A leucine on one strand of maltose phosphorylase, an enzyme from Enterobacteriaceae, offers a binder an exposed hydrocarbon side chain amid a mix of polar and nonpolar neighbors. Our binder is a nanobody, numbered sequentially along its chain rather than by an antibody scheme, and the target is numbered the same way. All structures and outcomes here come from computation, and none has been measured.

The target sequence, possibly one domain of the enzyme, is: MTKPVMLTESTFCPQNLDKYASLMTTGNGYMGIRASHEEAYTRQTRGIYLAGLYHRAGKGELNELVNLPDVVGVEIVLNGENFSLLSGAIESWHRELDFATGELRRALVWQAPGGARFAIESRRFVSAEKLPLFAQEVAITPLDTDAAILISTGIDATITNHGRQHLDETQVRVFGQQILQGIYTTQDDHNDIAISSFCNIDGEAQRCFTAKERRLLQHTSVQAKAGQRVTLQKITWIEWTSERQVSRETWGRQLLRKLEACVKQGV

The starting nanobody is: EVQLVESGGGLVQAGGSLRLSCVASGITSDIDYMAWYRQPPGNERDWVATILVDLKVYADSVKGRFTVSRDNAKNTLYLQMNSLEPEDTATYYCWDLRRRIWGQGTLVTVSS

In silico complex, binder last:
């Protein structure tokens, strides 16, 4: 630990899921993202917010920041077992937020209930250079045996504002068998939110997509040898507008091109 | 109210075949995220196969012999088991990965 300003979660404790999701929130002044884990947990609250974007659920209700569809979630199945911090055993653990770079990192060794061990590492940041850009990386290394790995990730619009659905799912699409895009509209003032996401996974064997039940997901399989590090890289471009000068279709394609430029240049 | 009911188990000789079914009832959407597990007598539950939409993955011990499939019109998950061996003897369970529910199990006994 040689960096000048770090926040560290030294020990994982399930009771602190929401505490650290708040404490380790990252942002760039345009976008703020709670530090929820890649995995979903009942006691964990997801949150992605854009500066200036509010919603009121009804007459007499408070004006609240819009909780966006989630893009942090990554579901991992390892030899048939769901990776979860609440099952199996955690043999090592490190989690830190670097305030100088805005990078949130997690590293652990997980022993699945079946006994096999996996190194699981992640990092994420909200770009200071390209304000709409969120970048995330997850790496999985089977430590003992070969592994069949299933990964599901995308855009999850089941998110609500405090239990009340606040967004219409206006348009969801998959472009070029690689890029997910959703356009969501606030129910009160009809603000449009566009989320465009690219996910690459090293060594993929198969890939497919689903668009149902307010979840737009990429599903990927990988056959990994023991010791083989499998890396997932996900980058997401998030914009909103109260007034469009072009159609939603044209606006969506403009944002798609912005994401594609980032993919080609790297982040 | 979602329930998973397995069937198709029974006694079979080594080298034989069986087809297991898992019918999901009380469901209003597709069964895209399903798995088979098995519990040999006196042992812990082992993973067998997972189907995730169109992706299929198998435990090494069953690759090439077992095939998982589903029929969303019938809300039914299948496990086709070929070239059965005595070590395949177990109670077989289906598992819904999204809803996190187990079926009741169906017993498969493979005699030598």
């Amino acid at each position: 630990m040689t960096k000048p300003v770090m926040l560290t979660e030294s020990t994982f404790c399930p009771q602190n899921l929401d505490k650290y999701a708040s404490l380790m929130t990252t942002g760039n002044g345009y976008m703020g993202i709670r530090a929820s884990h890649e995995e979903a947990y009942t006691r964990q609250t997801r949150g992605i917010y854009l500066a200036g974007l509010y919603h009121r659920a009804g007459k007499g209700e408070l004006n609240e920041l819009v909780n966006l569809p989630d893009v942090v979630g990554v579901e991992i199945v390892l030899n048939g077992e769901n990776f979860s911090l609440l099952s199996g055993a955690i043999e090592s653990w490190h989690r830190e937020l670097d305030f100088a770079t805005g990078e949130l990192r997690r590293a652990l060794v997980w022993q699945a209930p079946g006994g096999a061990r996996f190194a699981i590492e992640s990092r994420r940041f909200v770009s200071a250079e390209k304000l709409p850009l969120f970048a995330q990386e997850v790496a999985i290394t089977p430590l003992d045996t070969d592994a069949a790995i299933l990964i599901s990730t995308g855009i999850d619009a089941t998110i609500t504002n405090h239990g009340r659905q606040h967004l219409d799912e206006t348009q969801v699409r998959v472009f070029g068998q690689q890029i997910l895009q959703g356009i969501y509209t606030t129910q009160d003032d009809h603000n449009d939110i566009a989320i465009s996401s690219f996910c690459n996974i090293d060594g993929e064997a198969q890939r497919c997509f689903t668009a149902k039940e307010r979840r737009l997901l990429q599903h990927t399989s990988v056959q990994a040898k023991a010791g083989q590090r499998v890396t997932l890289q996900k980058i997401t471009w998030i914009e909103w507008t109260s007034e469009r000068q072009v159609s939603r279709e044209t606006w969506g394609r403009q944002l798609l091109r912005k994401l594609e430029a980032c993919v080609k240049q790297g982040v | 109210e979602v329930q998973l009911v397995e069937s198709g188990g029974g006694l079979v000789q080594a080298g034989g075949s069986l087809r297991l079914s898992c019918v999901a009832s009380g469901i209003t959407s597709d069964i895209d995220y399903m798995a088979w597990y098995r519990q040999p007598p006196g042992n812990e539950r082992d993973w067998v196969a997972t189907i995730l939409v169109d992706l299929k993955v198998y435990a090494d011990s069953v690759k090439g012999r077992f095939t998982v499939s589903r029929d969303n019109a019938k809300n039914t998950l299948y496990l086709q088991m070929n070239s059965l061996e005595p070590e395949d003897t177990a109670t077989y369970y289906c598992w819904d990965l999204r809803r996190r529910i187990w079926g009741q199990g169906t017993l498969v006994t493979v005699s030598s």

That leucine is the target's L150, and the nanobody's T50, L52, L55 and V57, all in CDR2, gather around it. Each round mutates the parent sequence, meaning the best design so far, and is judged against it. Mutated residues always belong to the binder, and the partners named for them belong to the target.

Round 1 combines S29→H + D32→Q + V57→H. In CDR1, S29 hydrogen-bonds to E213 and D32 forms a salt bridge with K212, while V57 rests on A148 and L150. The set is predicted to destabilize the complex greatly, and no reliable binding mode emerges. Removing a charge pair or putting a polar ring on a nonpolar patch could each be costly, but we cannot separate the mutations.

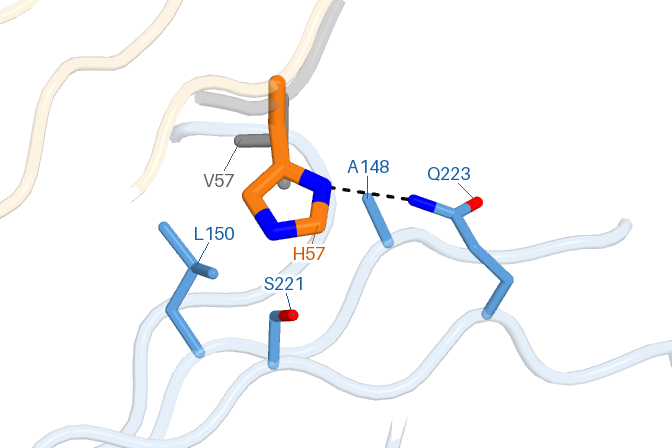
V57→H near target A148, L150, S221 and Q223, with the old side chain gray, the new one orange and the target's residues blue. Dashes in these pictures mark polar contacts in a single prediction; the text counts only contacts that most of the models share.

Round 2 makes T50→V + V53→Q + R98→A. T50 lies against L150, V53 of CDR2 sits on C208, T210 and H219, and R98 of CDR3 pairs with E213. The predicted effect is strongly negative, with the nanobody's placement left uncertain. A hydroxyl, a compact nonpolar group and a positive charge disappear together, so no single loss can take the blame.

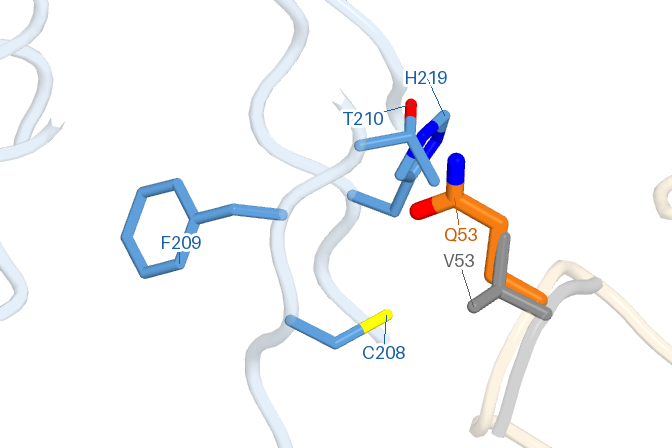
V53→Q, laid onto the parent's pose, with target C208, F209, T210 and H219.

Round 3 is L97→I, at a CDR3 leucine that leans on V77. This is expected to hurt badly, and no dependable pose is found. Isoleucine has the same volume but branches closer to the backbone; the contacts do not explain why that matters so much here.

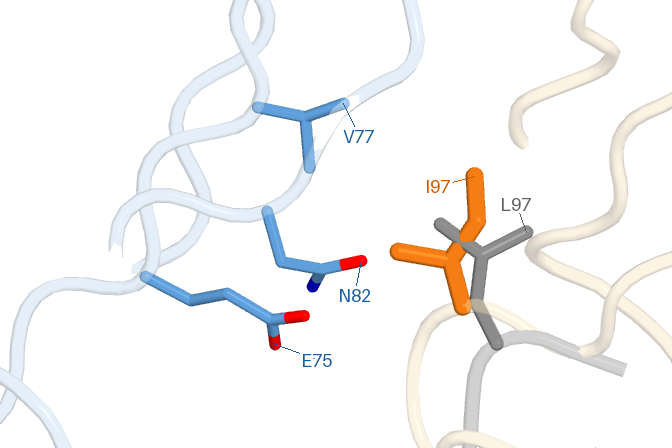
L97→I beside target E75, V77 and N82.

Round 4 tests V53→N, at the valine that meets C208, T210 and H219. The mutation is predicted to destabilize the complex severely, leaving no trustworthy pose. An amide pays to shed its water, and this spot probably offers no well-placed hydrogen bonds in return.

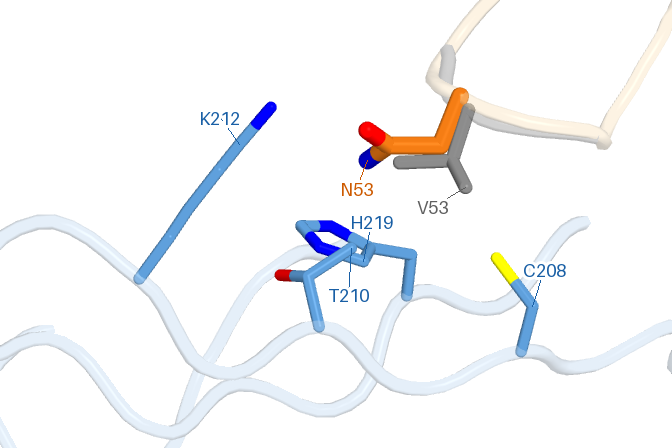
V53→N with target C208, T210, K212 and H219.

Round 5 brings L52→K, replacing a leucine that contacts L150 and H219. The predicted effect is large and positive, and this variant becomes the parent sequence. K52 still lies along L150, and it now forms a salt bridge with E75 and a hydrogen bond to S152. Lysine seems to suit the boundary between nonpolar and polar surface: its hydrocarbon stem can do some of leucine's work while its charged tip reaches partners that leucine cannot satisfy.

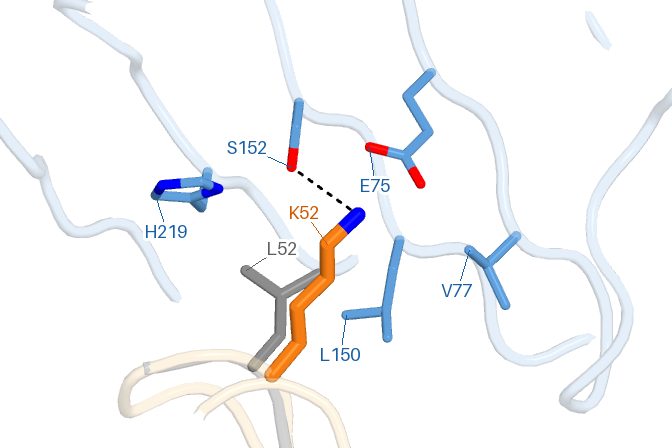
L52→K among target E75, V77, L150, S152 and H219.

Round 6 tries V53→L, again over C208, T210 and H219. It is expected to hurt a great deal, and the binding mode becomes uncertain. Since both a polar replacement and a larger nonpolar one fare poorly, the position probably depends on valine's compact, branched shape as well as its hydrophobicity.

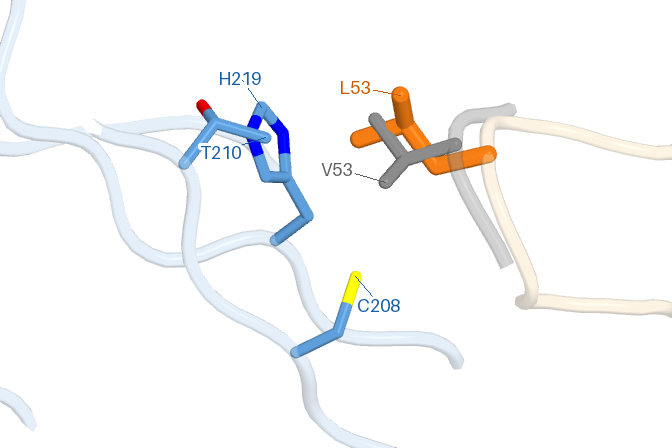
V53→L with target C208, T210 and H219.

Round 7 turns to L55→Y. This leucine nestles among L150, the stretch from Q206 to C208, and the stretch from H219 to S221. Tyrosine is predicted to destabilize the complex sharply, and no convincing pose remains. A long, rigid ring may simply not fit where leucine lies snugly across the strands.

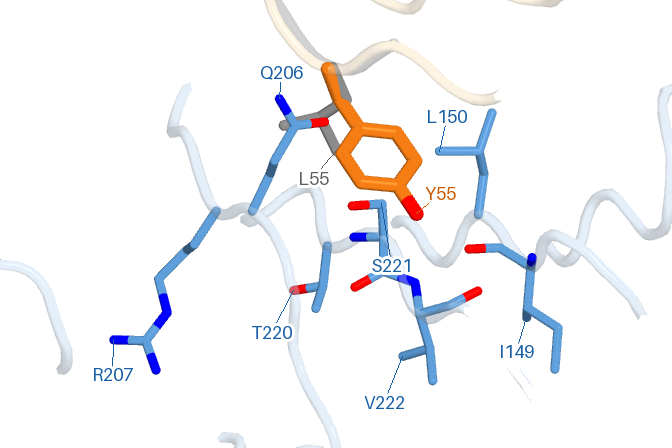
L55→Y, laid onto the parent's pose, with target I149, L150, Q206, R207, T220, S221 and V222.

Round 8 substitutes L55→Q at the same seat between L150, Q206 and S221. The predicted effect is negative. The nanobody adopts a different pose, in which Q55 makes no consistent contact with the target. Glutamine is near leucine in size but polar, so together with tyrosine it suggests that this seat needs both moderate bulk and nonpolar character.

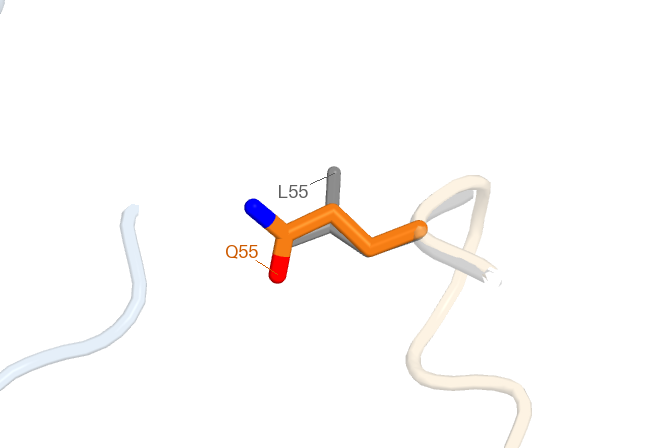
L55→Q, shown without target residues, with the parent binder laid onto the variant's pose.

Round 9 makes K52→R, at the lysine that engages E75, S152 and L150. The swap is expected to hurt. R52 keeps the salt bridge to E75 and the hydrogen bond to S152, but no longer rests on L150. Positive charge is apparently only part of the requirement, and the broad guanidinium group may fit less neatly than lysine's small tip.

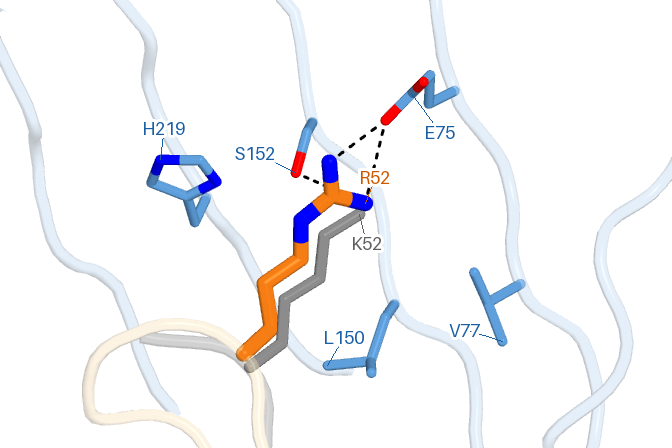
K52→R among target E75, V77, L150, S152 and H219.

Round 10 introduces D54→P, at a CDR2 residue that only grazes Q206 and C208. The predicted effect is strongly negative, and the nanobody cannot be placed with confidence. Little direct contact is at stake, so the likelier cause lies in the backbone. Proline restricts its angles and removes an amide hydrogen, which could distort the turn carrying V53 and L55.

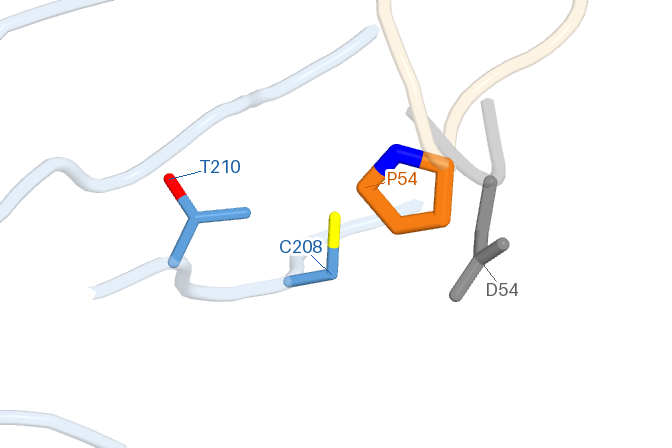
D54→P near target C208 and T210.

Round 11 is R100→W, at a CDR3 arginine that just brushes N82. It is predicted to destabilize the complex greatly. W100 touches N82 just as lightly, so the contacts do not account for the result.

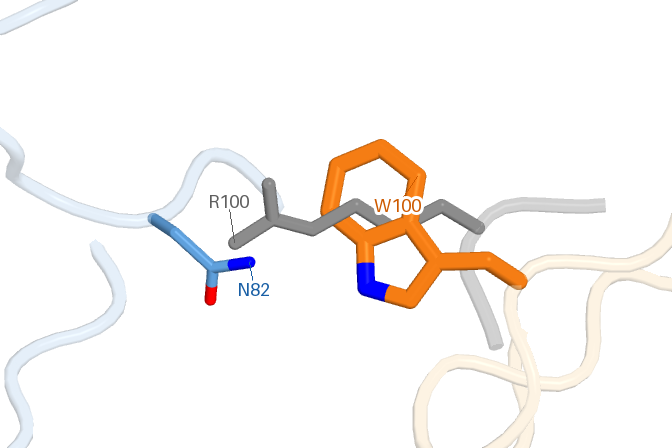
R100→W beside target N82.

Round 12 examines T50→N, where the threonine abuts L150. We expect this one to hurt, according to the prediction. N50 still meets L150, but an amide is probably a poorer neighbor for leucine than threonine, with its methyl group. Keeping a contact does not guarantee keeping its quality.

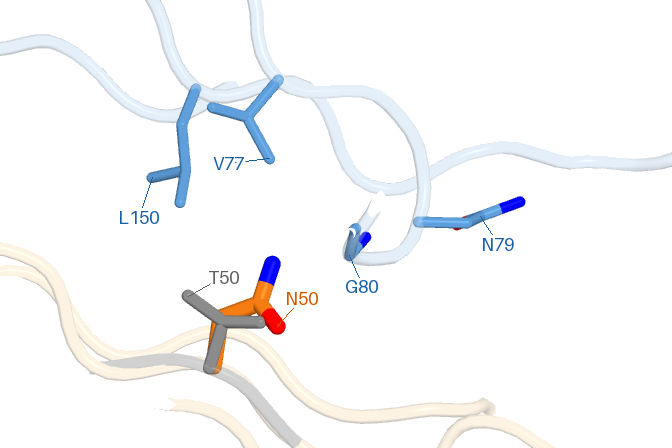
T50→N with target V77, N79, G80 and L150.

Round 13 combines Y33→F + D54→E + R100→K. In the current parent sequence all are marginal contacts: Y33 of CDR1 skims H219, D54 skims Q206 and C208, and R100 skims N82. The set is predicted to stabilize the complex, and all of it is carried forward. F33 now sits against V77, while E54 and K100 keep their predecessors' charges and faint contacts. A ring without a hydroxyl plausibly suits the nonpolar valine, although this round cannot assign credit to any one mutation.

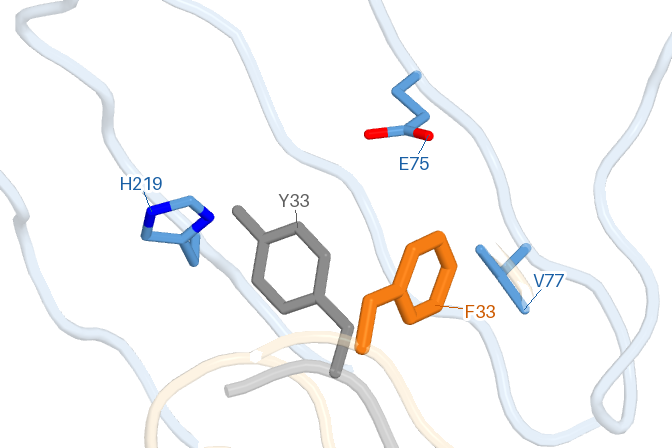
Y33→F with target E75, V77 and H219.

Round 14 makes F33→H, changing the ring that covers V77. The predicted effect is negative. H33 holds no lasting contact with the target, and the binder's K56 loses a backbone hydrogen bond to Q206. K52 regains contact with L150 and L97 with V77, but these evidently do not compensate. As tyrosine also fails to settle on V77, the position seems to prefer a wholly nonpolar ring.

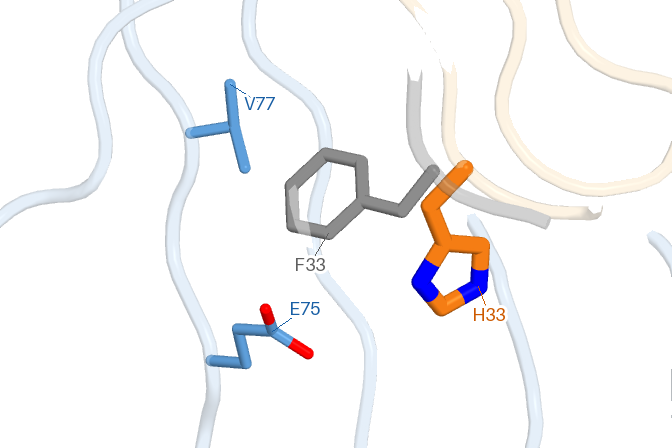
F33→H near target E75 and V77.

Round 15 applies L97→I to the current parent sequence, where L97 only lightly touches V77, G80 and N82. The mutation is expected to help, and it is kept. I97 settles against G80, the framework's Y37 also closes onto G80, F33 reaches N82, and T50 hydrogen-bonds to the backbone of N79, while the framework's W47 gives up its contact with G80. The nanobody appears to seat better around this target loop. Recall that the same mutation was strongly unfavorable in round 3. Its value evidently depends on the surrounding sequence, perhaps because F33 now covers V77.

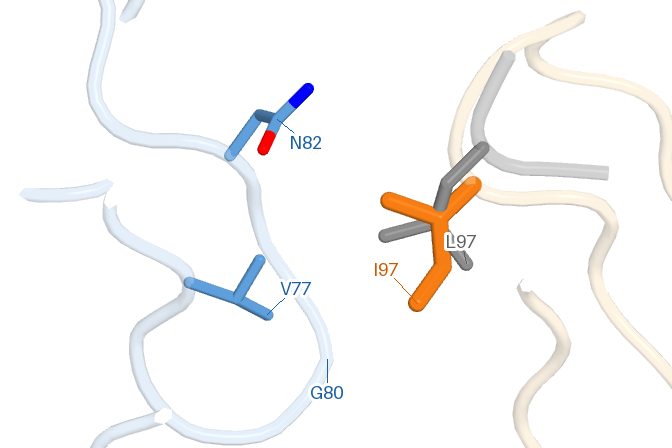
L97→I with target V77, G80 and N82.

The best design overall carries Y33→F + L52→K + D54→E + L97→I + R100→K. It is predicted to form a far more stable complex than the starting nanobody, with a confidently modelled interface.

Its sequence is: EVQLVESGGGLVQAGGSLRLSCVASGITSDIDFMAWYRQPPGNERDWVATIKVELKVYADSVKGRFTVSRDNAKNTLYLQMNSLEPEDTATYYCWDIRRKIWGQGTLVTVSS

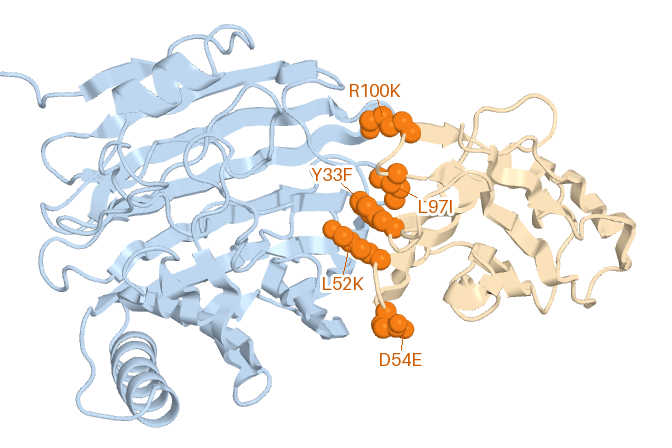
The whole final complex, with the target pale blue, the binder pale orange and the side chains that differ from the start as orange spheres.

What does this target want from a binder? The predictions favor a closely fitted, largely nonpolar CDR2 center: valine at 53 on C208, T210 and H219, leucine at 55 across L150 and the adjoining strands, and threonine at 50 beside L150. V57 on A148 and L150 extends this patch, though it is never tested alone. At the patch's edge, they favor lysine at 52, reaching the target's E75 and S152.

Around the target's V77 and its loop from N79 to N82, the predictions favor phenylalanine at 33 and, in that setting, isoleucine at 97. The binder's Y37 and W95 hydrogen-bond to the backbone of G80, and its W47 rests on N79 and A148. Salt bridges join the binder's D32 to K212 and its R98 now to E75, although neither is tested in isolation. The binder's D60 remains near the like-charged D146, a possible liability that is untested.

The predictions argue against amides at 50, 53 and 55, extra bulk at 53 and 55, arginine at 52 and histidine at 33. They also disfavor proline at 54 and tryptophan at 100, where even a residue that scarcely meets the target can carry a large predicted cost.